The target is a two-component response regulator from Enterobacterales, possibly a single domain of it.

Target sequence: MKAIIVEDEFLAQEELSYLIKQHSSITIEATFDDGLEVLKYLQNHQVDAIFLDINIPSLDGVLLAQNISKFAQRPAIIFITAYKEHAVEAFEIEAFDYILKPYHEARIVTMLQKLEAQHSRSQAQPNSSSRPDAAATALT

Starting binder sequence: SGKTQREIYELYEALGGTEAAFEFVVPMLLRRAKAAGYKHYSFERIRVILRRLLRKEKRAHRRRRAAQ

Folding the sequences together gives this model.
Amino acid sequence: MKAIIVEDEFLAQEELSYLIKQHSSITIEATFDDGLEVLKYLQNHQVDAIFLDINIPSLDGVLLAQNISKFAQRPAIIFITAYKEHAVEAFEIEAFDYILKPYHEARIVTMLQKLEAQHSRSQAQPNSSSRPDAAATALT
Amino acid sequence: SGKTQREIYELYEALGGTEAAFEFVVPMLLRRAKAAGYKHYSFERIRVILRRLLRKEKRAHRRRRAAQ
């Protein structure tokens, strides 16, 4: 599973990189501190996930996520940010998760476990829809 | 807000780009990590990540100058 980190603060970027490496098998392919650089990178590189702060230079993280959400093979988008006011926008673009700073490590570990589990299911059935059993059961 | 990798490199260079400058930046970064609530940082770990930062930024700086 391949991912990128979009975060302009050095220690925040290093802390997240550390937690991802310690608690998952996710490979961090690149890190960015500028939103326009991310769009340039994604023109020629496919990733499975993006860990994204909203407050980044050049391009608002919400606008960046909105552009990425339109991709045919869109990566999972995880917001990790100090700004709570964008949770509605994150829901509307179907972000995988929205994590407020400062965070507990357990919150990151739980998110990574769910992210890897979803990715493993997608690799086993790449062209199938999600399991319809819950939806079919709810049809009454 | 925290400091970017470029800002940390620029501070290191402004201090002379020496081992003394490096050893000055280390405790500053550790204090910032502790203030942010990060629990996995020691002086040794900060030295490791700062050396990696400085190598990366020095390469980037050379590339920018070579392209001018």

All structures are computed, and each change in binding reflects how a prediction model rates the variant's interface, not a measurement.

The first variant makes the substitution A33I in the binder's second helix, where the alanine only grazes target L11. It scores below the starting design, which remains the current lead. The model cannot place this variant on the target with confidence, so its contacts are unknown. A bulkier, branched side chain may not fit where the alanine sits.

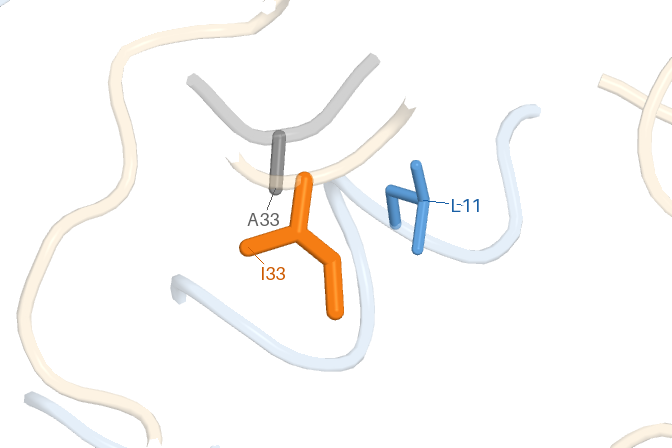
A33I beside target L11, with the old side chain in gray, the new one in orange and the target residue in blue. In every panel, a dashed line is a polar contact in that particular model; the description keeps to bonds found in a majority of the models.

T4V and Q5N come together at the binder's N-terminal end. T4, in a loop, rests against target D8, while Q5, in the first helix, lies against target F10 and hydrogen bonds to target Q13. The modelled interface deteriorates, and neither substitution is kept. No reliable bound arrangement emerges. Valine lacks threonine's hydroxyl and asparagine has less reach than glutamine, but their effects cannot be separated.

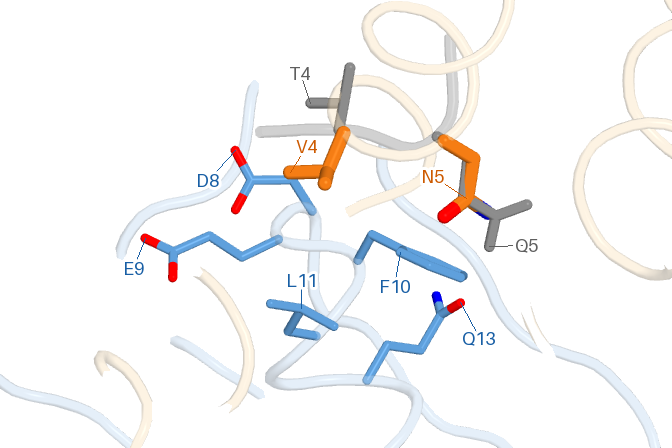
T4V and Q5N, overlaid on the earlier design's pose, with target D8, E9, F10, L11 and Q13.

Y41F removes a hydroxyl in the loop between the binder's second and third helices, where the tyrosine contacts target E15 and hydrogen bonds to its backbone. This variant scores above the starting design and becomes the current lead. The phenylalanine lies against target L11, E14 and E15, and binder R45 gains a hydrogen bond to the backbone of target E14. With no hydroxyl to satisfy, the ring probably settles more fully onto the leucine and the nonpolar stems of the glutamates.

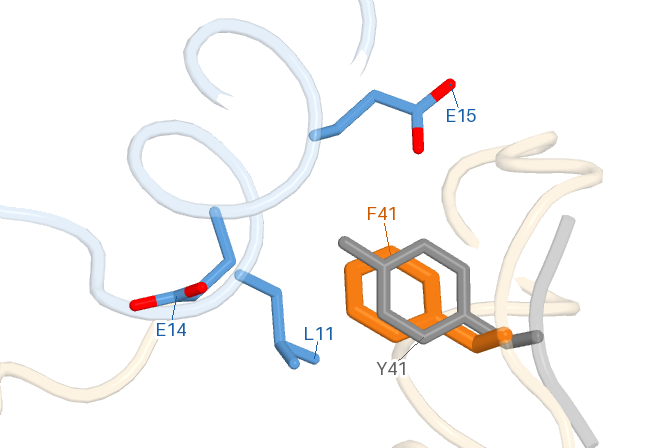
Y41F with target L11, E14 and E15.

K3M changes a residue in the binder's N-terminal loop whose backbone hydrogen bonds to the backbone of target F10. The modelled interface improves greatly, and M3 joins F41 in the current lead. Methionine makes the same backbone bond, so the contacts do not explain the gain. Removing the charge might favor the loop's bound shape, though that is conjecture.

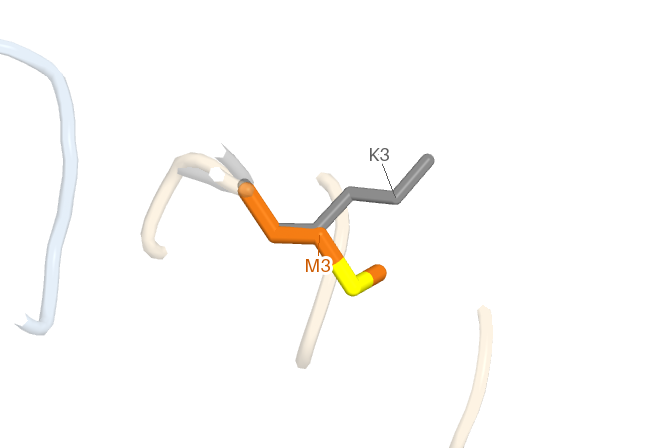
K3M, with no target residue near enough to be drawn.

F41H puts a smaller, polar ring in place of the binder phenylalanine that covers target L11, E14 and E15. The result scores far below the current lead, so F41 stays. Histidine hydrogen bonds to target E15 but gives up the ring's packing. Binder H40 also stops packing against target E15, and binder R45 loses its bond to the target E14 backbone. Nonpolar coverage seems to be worth more here than a hydrogen bond, as the comparison with tyrosine also suggests.

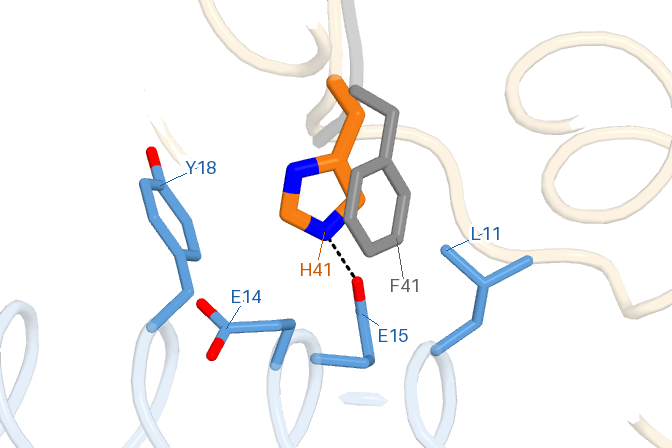
F41H with target L11, E14, E15 and Y18.

H40Y and F41D alter neighbors in the same binder loop. H40 touches target E15, Y18 and E105 and hydrogen bonds to E105, while F41 sits on target L11, E14 and E15. The modelled interface deteriorates sharply, and the pair is dropped. Y40 contacts target E14, E15 and Y18 and bonds to the E15 backbone, but D41 finds no lasting partner. Binder K39 gains a salt bridge to target E105, while binder R45 loses its hold on target Y18 and the E14 backbone. An aspartate facing the target's glutamates is a plausible cause, although the tyrosine may contribute.

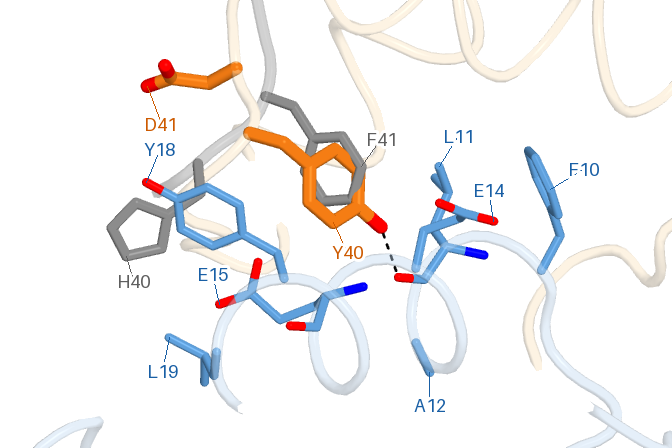
H40Y and F41D with target F10, L11, A12, E14, E15, Y18 and L19.

Another variant combines T4S, at the binder loop residue resting on target D8, with L53I, at a third-helix leucine resting on target F10. It scores far below the current lead and is set aside. S4 only brushes target D8 and F10, whereas I53 still contacts F10. Losing threonine's methyl group may loosen the loop, and isoleucine, which branches close to the backbone, may suit the helix less well. Either could be responsible.

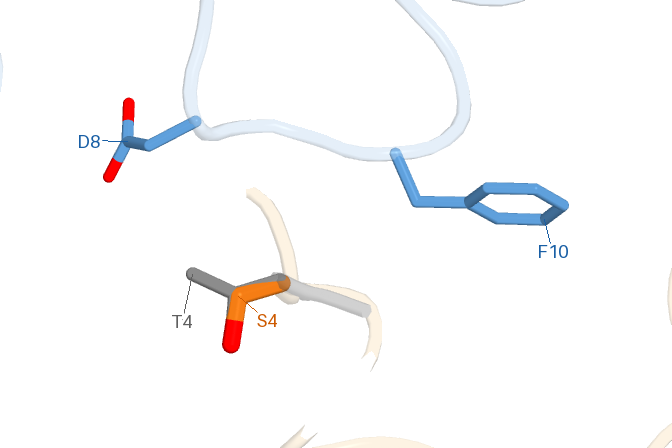
T4S with target D8 and F10.

L29I reshapes a residue in the binder's second helix that has only marginal contact with target F10 and L11. The modelled interface deteriorates, so L29 is retained. Isoleucine is just as peripheral, but contacts shift elsewhere. Binder A33 now packs against target L11, while binder Y38 loses target A12 and binder H40 loses its packing on target E15. The leucine may therefore matter indirectly, by helping to position the loop that follows its helix.

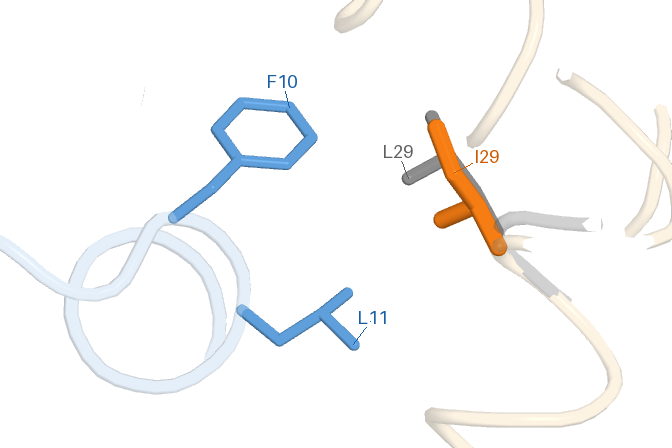
L29I with target F10 and L11.

L29W and F41K pair a larger residue at that position, on the fringe of target F10 and L11, with a positive charge where the binder's ring meets target L11, E14 and E15. Together they score far below the current lead, and neither is carried forward. The model finds no convincing way to dock the variant. Tryptophan could crowd the binder's helices, and lysine could be a poor substitute for the ring despite the nearby acids, but neither is tested alone.

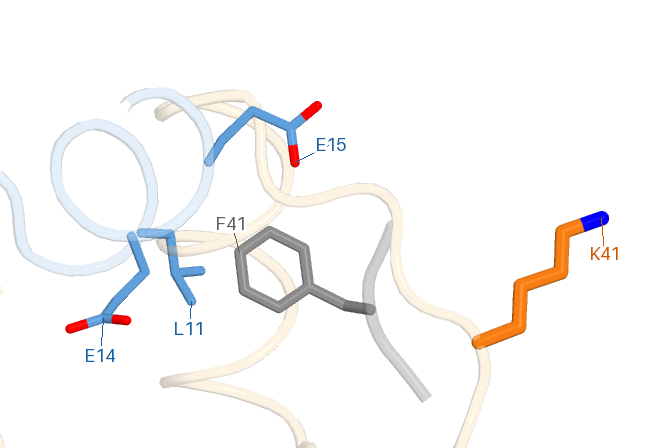
F41K, overlaid on the earlier design's pose, with target L11, E14 and E15.

Q5S and H40N both make binder side chains smaller. Q5 contacts target F10 and hydrogen bonds to target Q13, and H40 lies against target E15, Y18 and E105, bonding to E105. The modelled interface improves, and the current lead now carries S5 and N40 along with M3 and F41. S5 only skims target D8 and F10. N40 hydrogen bonds to both target E15 and E105 while packing against E15 and Y18. An amide linking the glutamates is an appealing explanation, but the serine may share the credit.

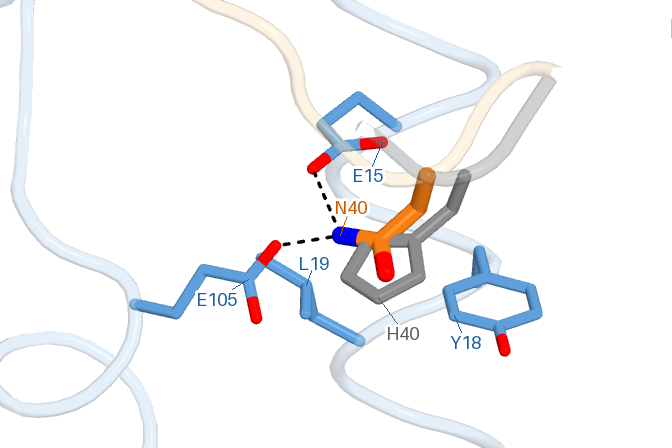
H40N with target E15, Y18, L19 and E105.

N40L replaces that amide between target E15 and E105, and the accompanying L53V shortens the binder leucine next to target F10. This variant scores far below the current lead, which is unchanged. L40 touches target E15, Y18, L19 and E105 but makes no hydrogen bonds to them, and V53 still reaches target F10. Covering carboxylates without offering a donor is probably costly, although valine's smaller size and weaker preference for helices could also matter.

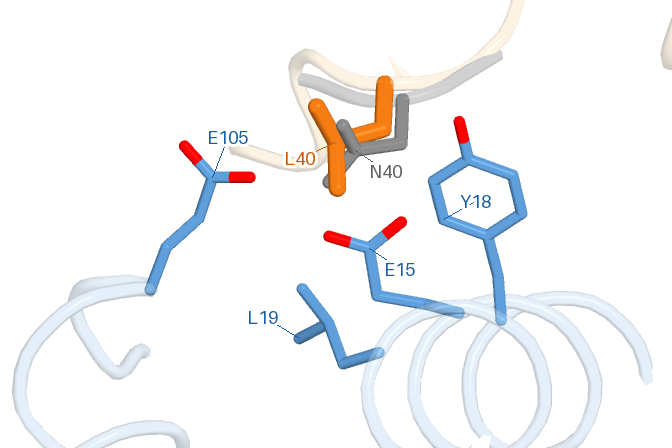
N40L with target E15, Y18, L19 and E105.

N40K changes only the binder asparagine, which bonds to target E15 and E105 and leans on target Y18. The modelled interface deteriorates, and N40 stays. Lysine keeps the Y18 contact and forms a salt bridge with E105, but no longer engages E15. A compact group that reaches both glutamates appears to suit this site better than a long, charged side chain paired with one.

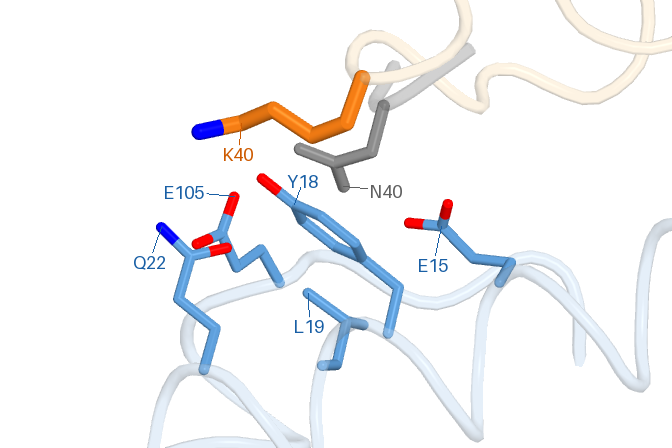
N40K with target E15, Y18, L19, Q22 and E105.

Y38E substitutes the binder loop tyrosine that spreads across target L11, A12 and E15. It scores far below the current lead and is not kept. The glutamate retains contact only with target E15. The likely cost is twofold: the nonpolar L11 and A12 lose their aromatic cover, and a negative charge arrives beside an acidic target residue.

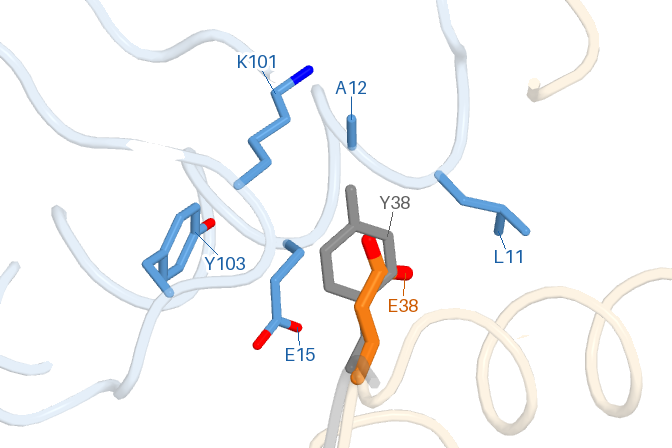
Y38E with target L11, A12, E15, K101 and Y103.

L53K introduces a charge into the binder's third helix, where leucine lies against target F10. The modelled interface deteriorates, so the current lead keeps L53. Lysine still touches F10, but the binder's N-terminal contacts rearrange. Binder M3 loses its backbone bond to target F10, binder T4 leaves target D8, and binder I8 leaves target F10. In exchange, binder S5 bonds to target E9 and contacts target F10 and L11. Leucine may help keep the binder's side chains organized around that phenylalanine.

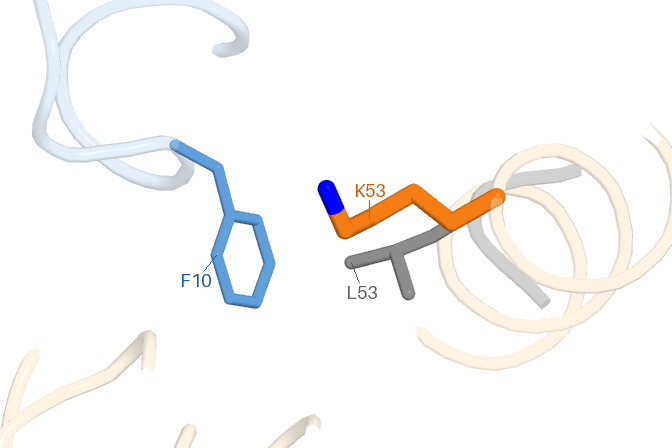
L53K with target F10.

F41H is next made with S5 and N40 in place, replacing the binder ring that rests on target L11, E14 and E15. The variant scores far below the current lead, and F41 is retained. Histidine hydrogen bonds to target E15 and touches target Y18, and binder A33 gains packing against target L11. However, binder N40 stops packing against target E15, and binder R45 loses target Y18 and its bond to the E14 backbone. The same result in both backgrounds supports a preference for a nonpolar ring here.

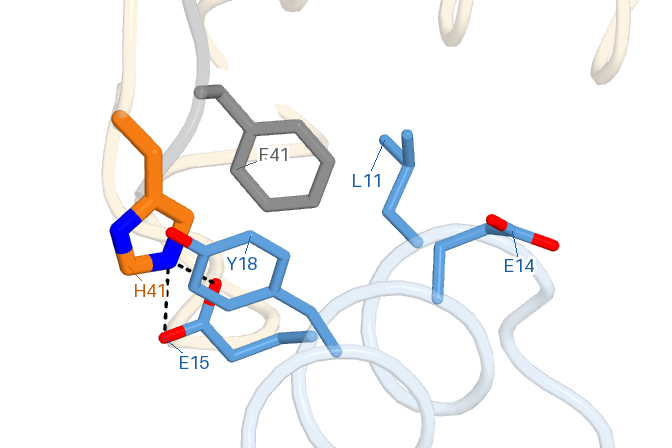
F41H with target L11, E14, E15 and Y18.

A33M lengthens the alanine in the binder's second helix that is just within reach of target L11. The modelled interface deteriorates severely, and A33 stays. The predicted placement is too uncertain to yield contacts. Since flexible methionine and branched isoleucine both score below alanine, this position probably has little spare room.

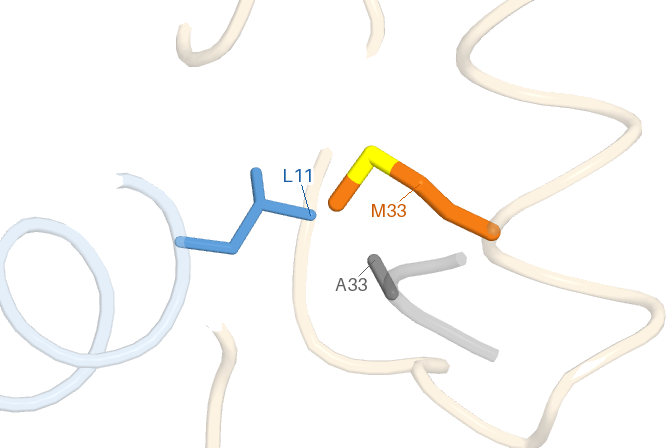
A33M, overlaid on the earlier design's pose, with target L11.

The best design of the series carries K3M, Q5S, H40N and Y41F. It scores far above the starting design, and its interface is predicted with confidence.

Final binder sequence: SGMTSREIYELYEALGGTEAAFEFVVPMLLRRAKAAGYKNFSFERIRVILRRLLRKEKRAHRRRRAAQ

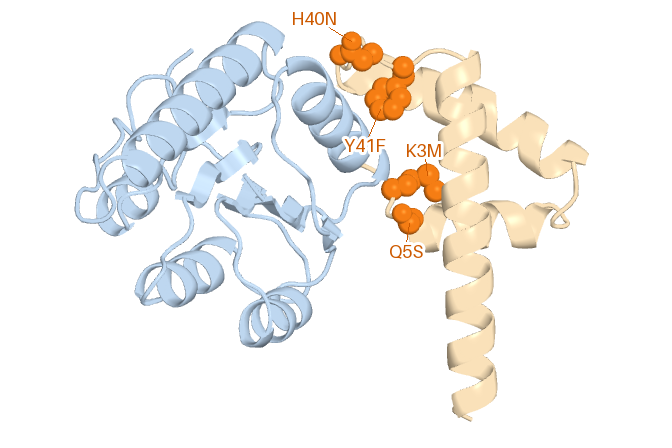
The whole final complex, with the target in pale blue, the binder in pale orange and the side chains that differ from the start as orange spheres.

The predictions favor a binder that covers target F10, L11 and A12 with nonpolar side chains and meets the surrounding glutamates with well-placed hydrogen bond donors. Binder I8, I49 and L53 gather around target F10, and leucine is preferred to lysine at position 53. The binder's central loop does best with aromatic Y38 over target L11 and A12, a compact amide at position 40 between target E15 and E105, and phenylalanine at position 41 against target L11, E14 and E15. Binder R45 and R52 form salt bridges with target E15 and E14, respectively, although no variant tests them. At the binder's N-terminus, the backbones of G2 and M3 bond to target E9 and F10, and T4 rests on target D8. Methionine is strongly favored over lysine at binder position 3, for reasons the contacts leave open.

The predictions disfavor polar replacements for binder F41, an acid at position 38, lysine at position 40, larger residues at position 33 and isoleucine at position 29. Replacements for binder T4, and isoleucine or valine at position 53, appear only in paired substitutions, so the evidence against them is weaker. On this target, a new hydrogen bond or salt bridge does not by itself improve the modelled interface, particularly when it displaces aromatic packing.